# Substitutions in a nanobody against CutA

The target is the divalent-cation tolerance protein CutA from Candidatus Methanomassiliicoccus intestinalis.

Target sequence: MNFSSALVTFPDKECAKSIAEEIVKKKLAACANLFSVESIYRWKGNINNENEIGAVFKIRSEDFEEFSECVRSLHPYEVPCIVSYEISNGTDDYLDWIRESTIRD

Starting nanobody, numbered sequentially along the chain: QVQLQESGGGLVQAGGSLRLSCTTSGFISDVVLLSWFRQAPGEEREFVGRILTKVDDTRYADSVKGRFTISRDNAKNTFYLQMNSLKTEDTAVYYCAAIWYGSRRKYWGQGTQVTVSS

Structure prediction before any mutation:
Amino acid sequence: MNFSSALVTFPDKECAKSIAEEIVKKKLAACANLFSVESIYRWKGNINNENEIGAVFKIRSEDFEEFSECVRSLHPYEVPCIVSYEISNGTDDYLDWIRESTIRD
Amino acid sequence: QVQLQESGGGLVQAGGSLRLSCTTSGFISDVVLLSWFRQAPGEEREFVGRILTKVDDTRYADSVKGRFTISRDNAKNTFYLQMNSLKTEDTAVYYCAAIWYGSRRKYWGQGTQVTVSS
Repeated sequence: MNFSSALVTFPDKECAKSIAEEIVKKKLAACANLFSVESIYRWKGNINNENEIGAVFKIRSEDFEEFSECVRSLHPYEVPCIVSYEISNGTDDYLDWIRESTIRD
Repeated sequence: QVQLQESGGGLVQAGGSLRLSCTTSGFISDVVLLSWFRQAPGEEREFVGRILTKVDDTRYADSVKGRFTISRDNAKNTFYLQMNSLKTEDTAVYYCAAIWYGSRRKYWGQGTQVTVSS
């Protein structure tokens, strides 16, 4: 079983918290780690700078599509940042915790 | 350029009620996230509540849960914050902030003062 860190960015802390809570409640992620980011991006021909909140979710790699659908259904952005990185190594007990925290019927 | 404006603030006695309005030069039907924040002098800006309009989901800070309600009236192009059972601790400048469909930019209003006297 493979695990991933999924990165999502949000417009503010309250949006990030509410969506992360829903994801964890549905057991689509074991946890979410929230942090402040400064985003620089191109939009309508201009370079923009916005303060955002990033979140890293620990998920089963196989759950990425369902995780992404759930995040997208709640996310206010038209094209939210939703990407994942496979976890090549983790401590055995932590990886077991991710697996057990994401068991769904 | 889209603008937001709060109104409905004022002086009210503890236990009373106020309804704040958030109006815009844009269309509220295109707002995907509407939030209320407040800031007392010398304090950090504090989350009050928000609505995710895509799923019609509301969330409130614990300090106001059960007393404050966010609503909207598309015909009047207005979001509301109904504040009931007001406490002196609710005294602050209240701000609305919104994100429109297709944008990542958060737009802020100028704020409206709410003062709750004992």

Every structure and outcome here is a computed prediction, and none is a lab measurement.

## T53L/K106Y

Binding after T53L/K106Y is predicted to be stronger. In the binder's CDR3, Lys106 forms a salt bridge with target Asp12, whereas Tyr106 hydrogen-bonds to Asp12 and lies against both it and Pro11. CDR2 position 53 makes no lasting contact as either residue. The ring's added packing is the likelier cause, though neither substitution is tested alone. This mutant becomes the template, the best design so far and the base for further substitutions.

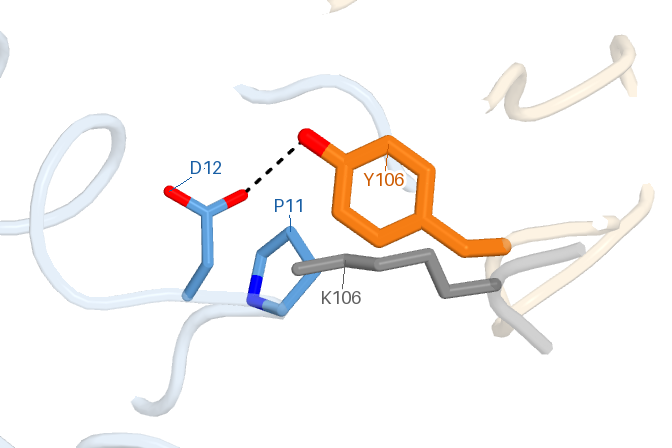
K106Y beside target Pro11 and Asp12, with the old side chain gray, the new one orange and target residues blue. Each close-up shows one of several predicted models, with close polar atoms joined by dashes; a bond that most other predictions lack is treated as absent in the text.

## D57S/R104A

The prediction flags D57S/R104A for a large affinity loss. Binder Asp57 in CDR2 has no stable contact, but Arg104 in CDR3 rests against target Tyr41, Trp43 and Tyr77. Arginine's flat, charged tip suits aromatic rings, so removing it is the probable cause. The mutant cannot be placed reliably on CutA, and the template stays.

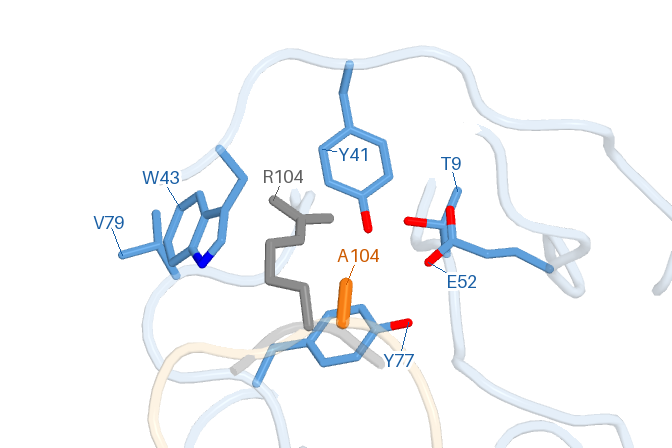
R104A, overlaid on the template's pose, near target Tyr41, Trp43 and Tyr77.

## R59F/R104K

R59F/R104K is expected to make the nanobody a far weaker binder. Its CDR2 Arg59 lies against Ser18 and pairs with Glu21 in a target helix, a salt bridge phenylalanine cannot make. Lysine at binder position 104 keeps the charge but lacks the flat guanidinium group. With no dependable model of this complex, either loss could be responsible.

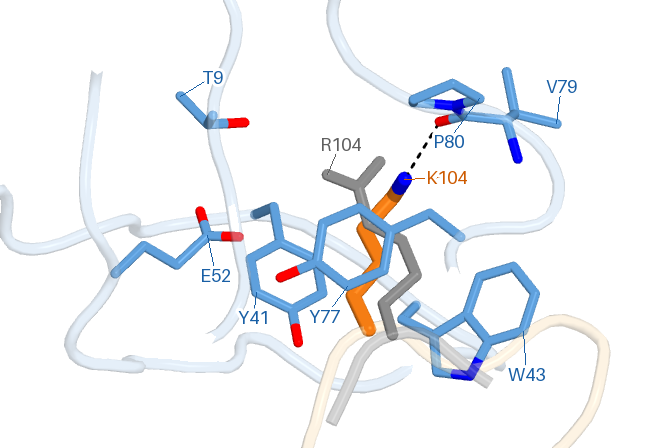
R104K among target Tyr41, Trp43, Tyr77 and Val79.

## L33I/R59N

When L33I/R59N enters the template, predicted binding declines sharply, and no convincing bound arrangement emerges. In the template, CDR1 Leu33 sits against target Pro76. Isoleucine branches closer to the backbone and may fit there less well, while the binder's short, neutral Asn59 cannot replace the salt bridge to target Glu21. The effects cannot be separated.

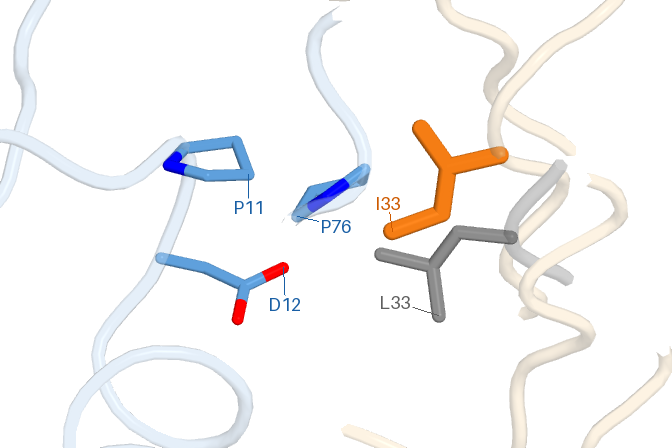
L33I near target Pro11, Asp12 and Pro76.

## G102Y/Y106R

The modelled affinity of G102Y/Y106R trails the template's. CDR3 Gly102 hydrogen-bonds through its backbone to target Trp43, whereas Tyr102 only grazes target Glu78, and the binder's neighboring Tyr101 loses its hold on that glutamate. Binder Arg106 forms a salt bridge with target Asp12 but gives up Pro11. Even another new salt bridge, from binder Arg50 to target Glu14, apparently fails to compensate.

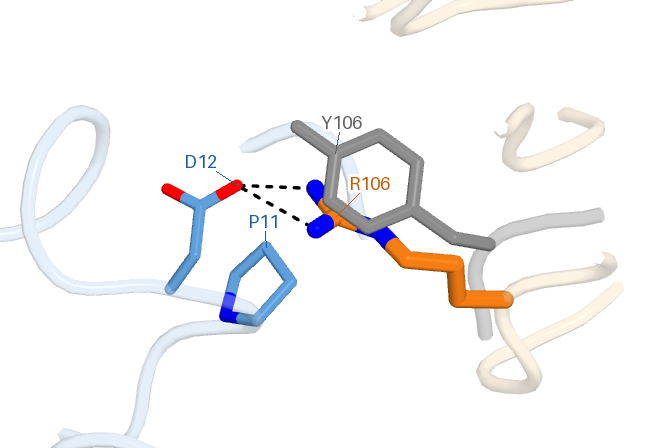
Y106R beside target Pro11 and Asp12.

## K54R/Y101L

Binding after K54R/Y101L is computed to be weaker. In CDR2, Arg54 keeps the hydrogen bonds that lysine makes to the backbone of target Arg72 and His75. In CDR3, Leu101 hardly reaches target Glu78, where tyrosine offers both packing and a hydrogen bond. That is the visible loss, although a cost from K54R cannot be excluded.

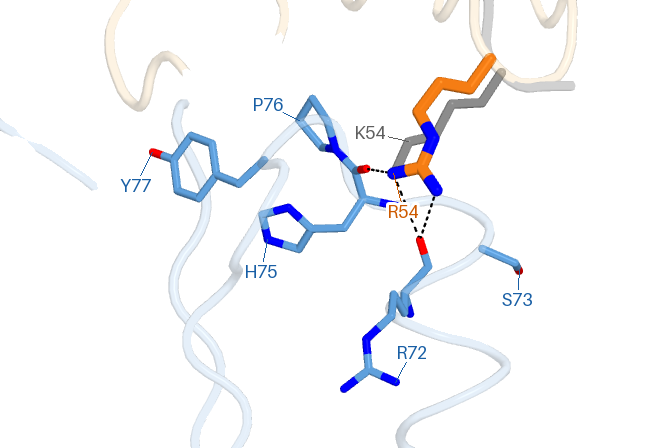
K54R near target Arg72, His75 and Pro76.

## Y106I

Y106I is flagged for a predicted drop in affinity. Binder Ile106 still meets target Pro11 but loses the packing and hydrogen bond to Asp12, and binder Arg104 slips off target Tyr41. This single substitution suggests that hydrophobic bulk is not enough here: tyrosine serves both the proline and the aspartate.

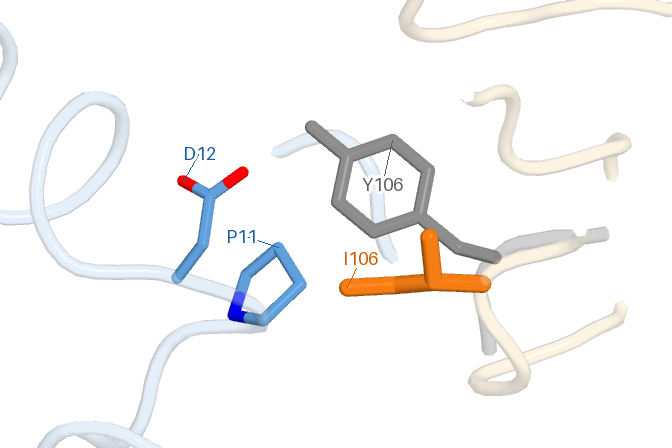
Y106I beside target Pro11 and Asp12.

## V32F/R104H

V32F/R104H is predicted to leave the binder much less able to hold CutA, and its placement is uncertain. Phenylalanine may crowd the spot where CDR1 Val32 meets target Pro76. Binder His104, shorter than arginine and mostly neutral, probably suits the target's aromatic cluster poorly. Both could contribute.

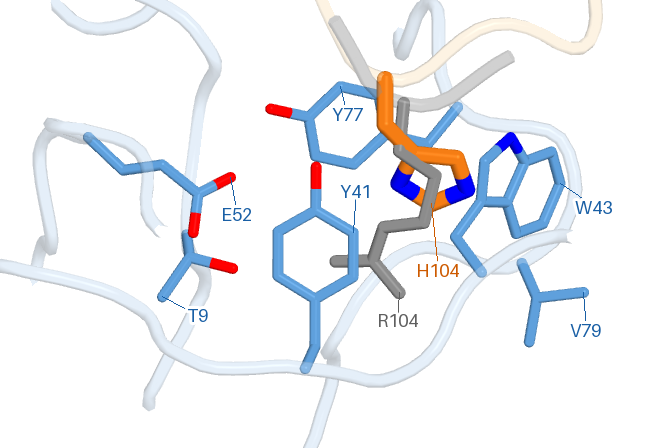
R104H among target Tyr41, Trp43 and Tyr77.

## Y101R

With Y101R in the template, predicted binding holds about steady. Binder Arg101 only brushes target Glu78, but the backbone of binder Gly102 picks up a hydrogen bond to it, perhaps offsetting the lost tyrosine contacts. Despite the opposite charges, no salt bridge appears. The template keeps Tyr101.

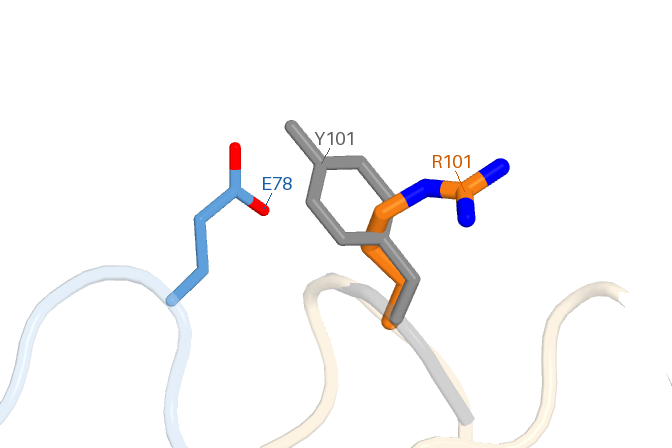
Y101R beside target Glu78.

## R50S/I99A

The computed affinity of R50S/I99A falls far below the template's. CDR2 Arg50 hydrogen-bonds to target Ser18, and CDR3 Ile99 nestles against target Pro11 and Pro76. Shortening both plausibly removes a polar link and leaves a hydrophobic gap, but there is no trustworthy mutant structure to confirm it.

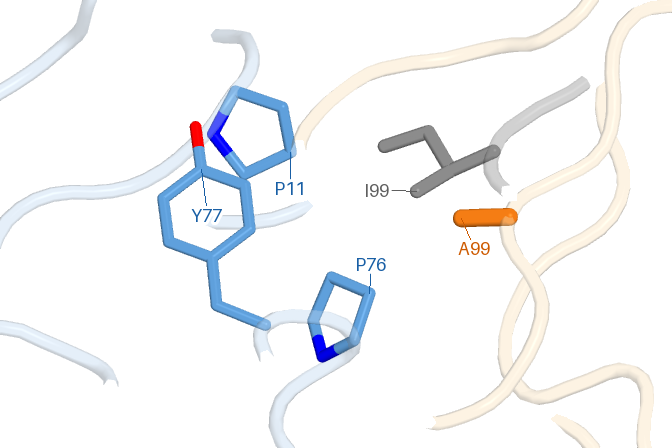
I99A near target Pro11, Pro76 and Tyr77.

## R104A/Y106K

Binding after R104A/Y106K is predicted to be far weaker, with no well-defined complex. The binder gives up both the arginine on the target's aromatic cluster and the ring on target Pro11 and Asp12. Since the starting nanobody docks with Lys106, R104A is the stronger suspect.

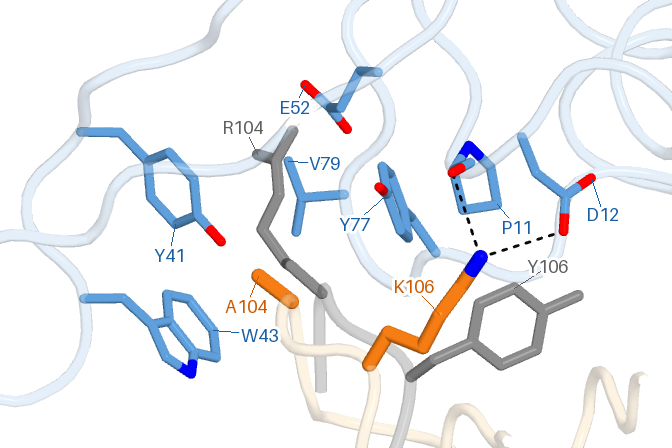
R104A/Y106K with target Pro11, Asp12, Tyr41, Trp43 and Tyr77.

## R104L/Y106E

The forecast for R104L/Y106E is a large affinity loss. Binder Leu104 is hydrophobic but offers the target's rings no positive charge, and binder Glu106 would put a like charge beside target Asp12. Both explanations rest on the template's contacts, because the mutant finds no reliable binding position.

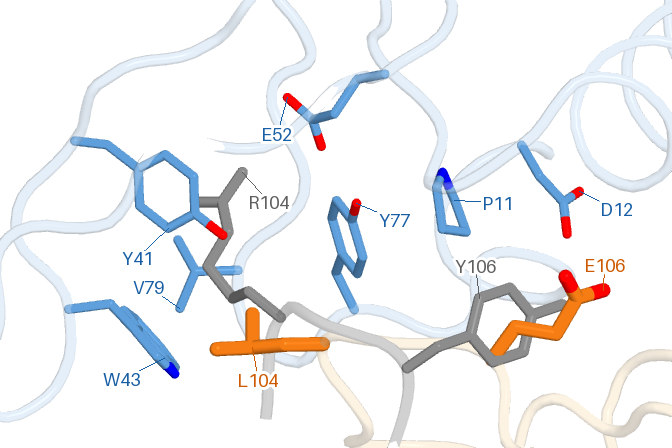
R104L/Y106E with target Pro11, Asp12, Tyr41, Trp43 and Tyr77.

## Y101R/Y106R

Y101R/Y106R is expected to make the binder weaker than the template. Binder Arg101 lies against target Glu78, which gains a hydrogen bond from the binder's Gly102 backbone. Binder Arg106 pairs with target Asp12 but leaves Pro11, which binder Leu33 now contacts. As Y101R alone is roughly neutral, the loss points to Y106R, whose salt bridge seems a poor trade for the ring.

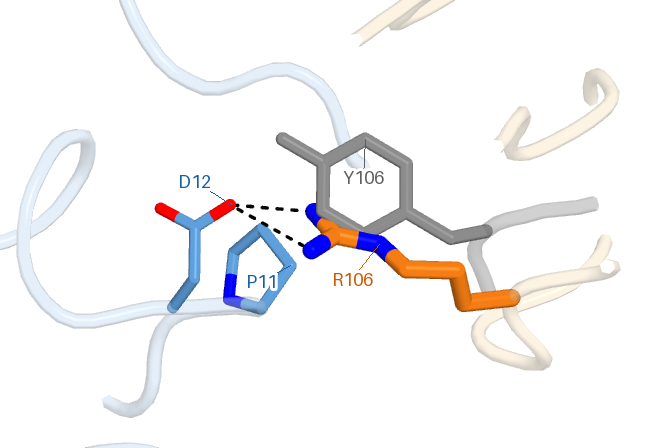
Y106R next to target Pro11 and Asp12.

## V32A/Y101R

When V32A/Y101R is introduced, predicted binding improves. The smaller Ala32 in CDR1 still touches target Pro76. As with Y101R alone, binder Arg101 skims target Glu78 while the Gly102 backbone next to it supplies a hydrogen bond. The comparison implicates V32A, by itself or together with Y101R, though the contacts do not show why. Both substitutions join the template.

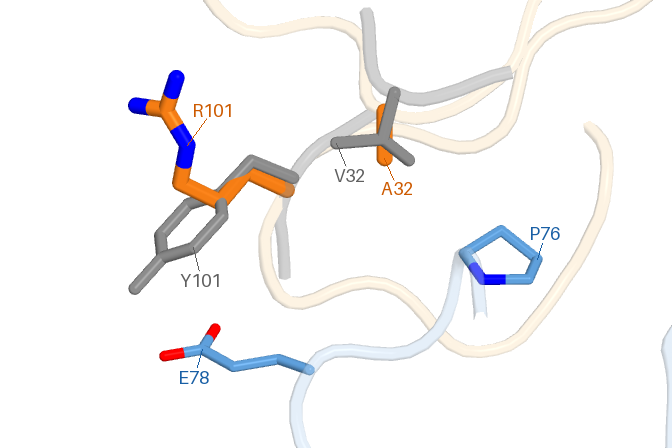
V32A/Y101R with target Pro76 and Glu78.

## S103E

The predicted affinity with S103E exceeds that of the updated template. CDR3 Ser103 makes only glancing contact with target Trp43 and Tyr77. Glutamate hydrogen-bonds to Trp43 and forms a salt bridge with target Lys44, so its extra reach and negative charge probably explain the gain. S103E is carried forward.

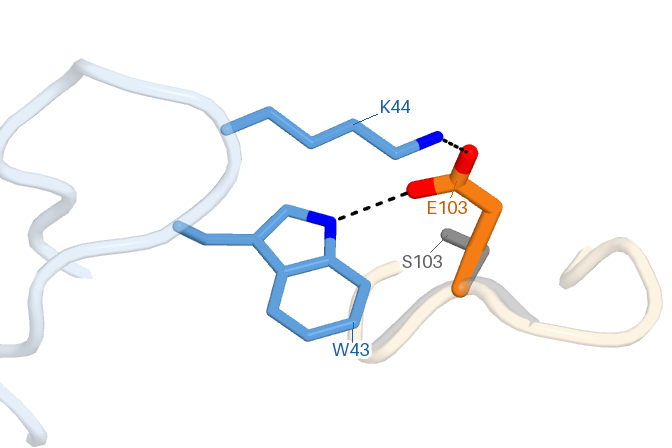
S103E beside target Trp43 and Lys44.

## I99V

Modelled binding after I99V is about the same. Binder Ile99 contacts target Pro11, Pro76 and Tyr77 in this template, while valine retains only Tyr77. The thinner packing appears to cost little, for reasons the contacts leave unclear. The template keeps isoleucine.

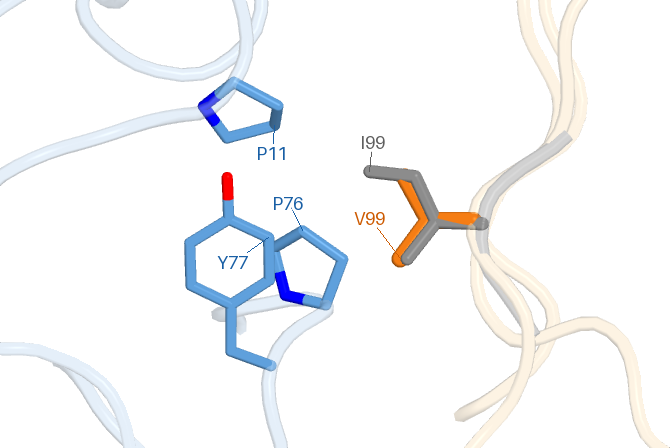
I99V near target Pro11, Pro76 and Tyr77.

## L52G/I99V

L52G/I99V comes with a predicted affinity loss. CDR2 Leu52 covers target Leu74 and Pro76, whereas glycine makes no persistent contact. Binder Val99 here touches target Pro76 and Tyr77. Because I99V alone is tolerated, L52G is the likely cause, through lost hydrophobic packing or a floppier loop. The template is unchanged.

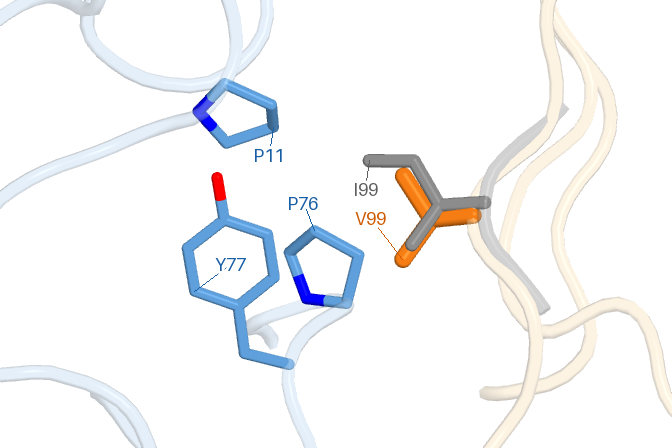
I99V in the double mutant, near target Pro11, Pro76 and Tyr77.

## V32A/T53L/Y101R/S103E/K106Y

The best design overall carries these five substitutions. It is predicted to bind far better than the starting nanobody, with moderate confidence in the modelled interface.

Final sequence: QVQLQESGGGLVQAGGSLRLSCTTSGFISDVALLSWFRQAPGEEREFVGRILLKVDDTRYADSVKGRFTISRDNAKNTFYLQMNSLKTEDTAVYYCAAIWRGERRYYWGQGTQVTVSS

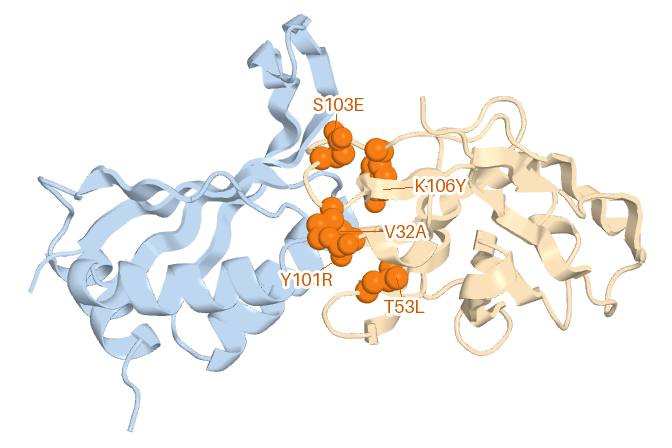
The whole final complex, with CutA pale blue, the nanobody pale orange and the substituted side chains as orange spheres.

## What CutA wants from a binder

In the binder's CDR3, the predictions favor arginine at 104 against target Trp43 and Tyr77, glutamate at 103 reaching target Trp43 and Lys44, and tyrosine at 106 spanning target Pro11 and Asp12. Binder position 99 accepts isoleucine or valine, and a small Ala32 is favored alongside Arg101.

The modelled interface also uses binder Leu33 and Leu52 to cover target Pro76, binder Lys54 to reach the nearby target backbone, and binder Arg59 to pair with target Glu21, though these are changed only in double mutants. Binder Phe47 on target Glu14 and binder Arg105 on target Glu50 are never varied.

The predictions argue most strongly against replacing binder Arg104 or Arg59: every such mutant fares far worse, although each carries a second substitution. They also disfavor shortening binder Arg50 and Ile99 together, stripping Leu52 to glycine, and trading Tyr106 for a side chain that offers only charge or only hydrophobic bulk.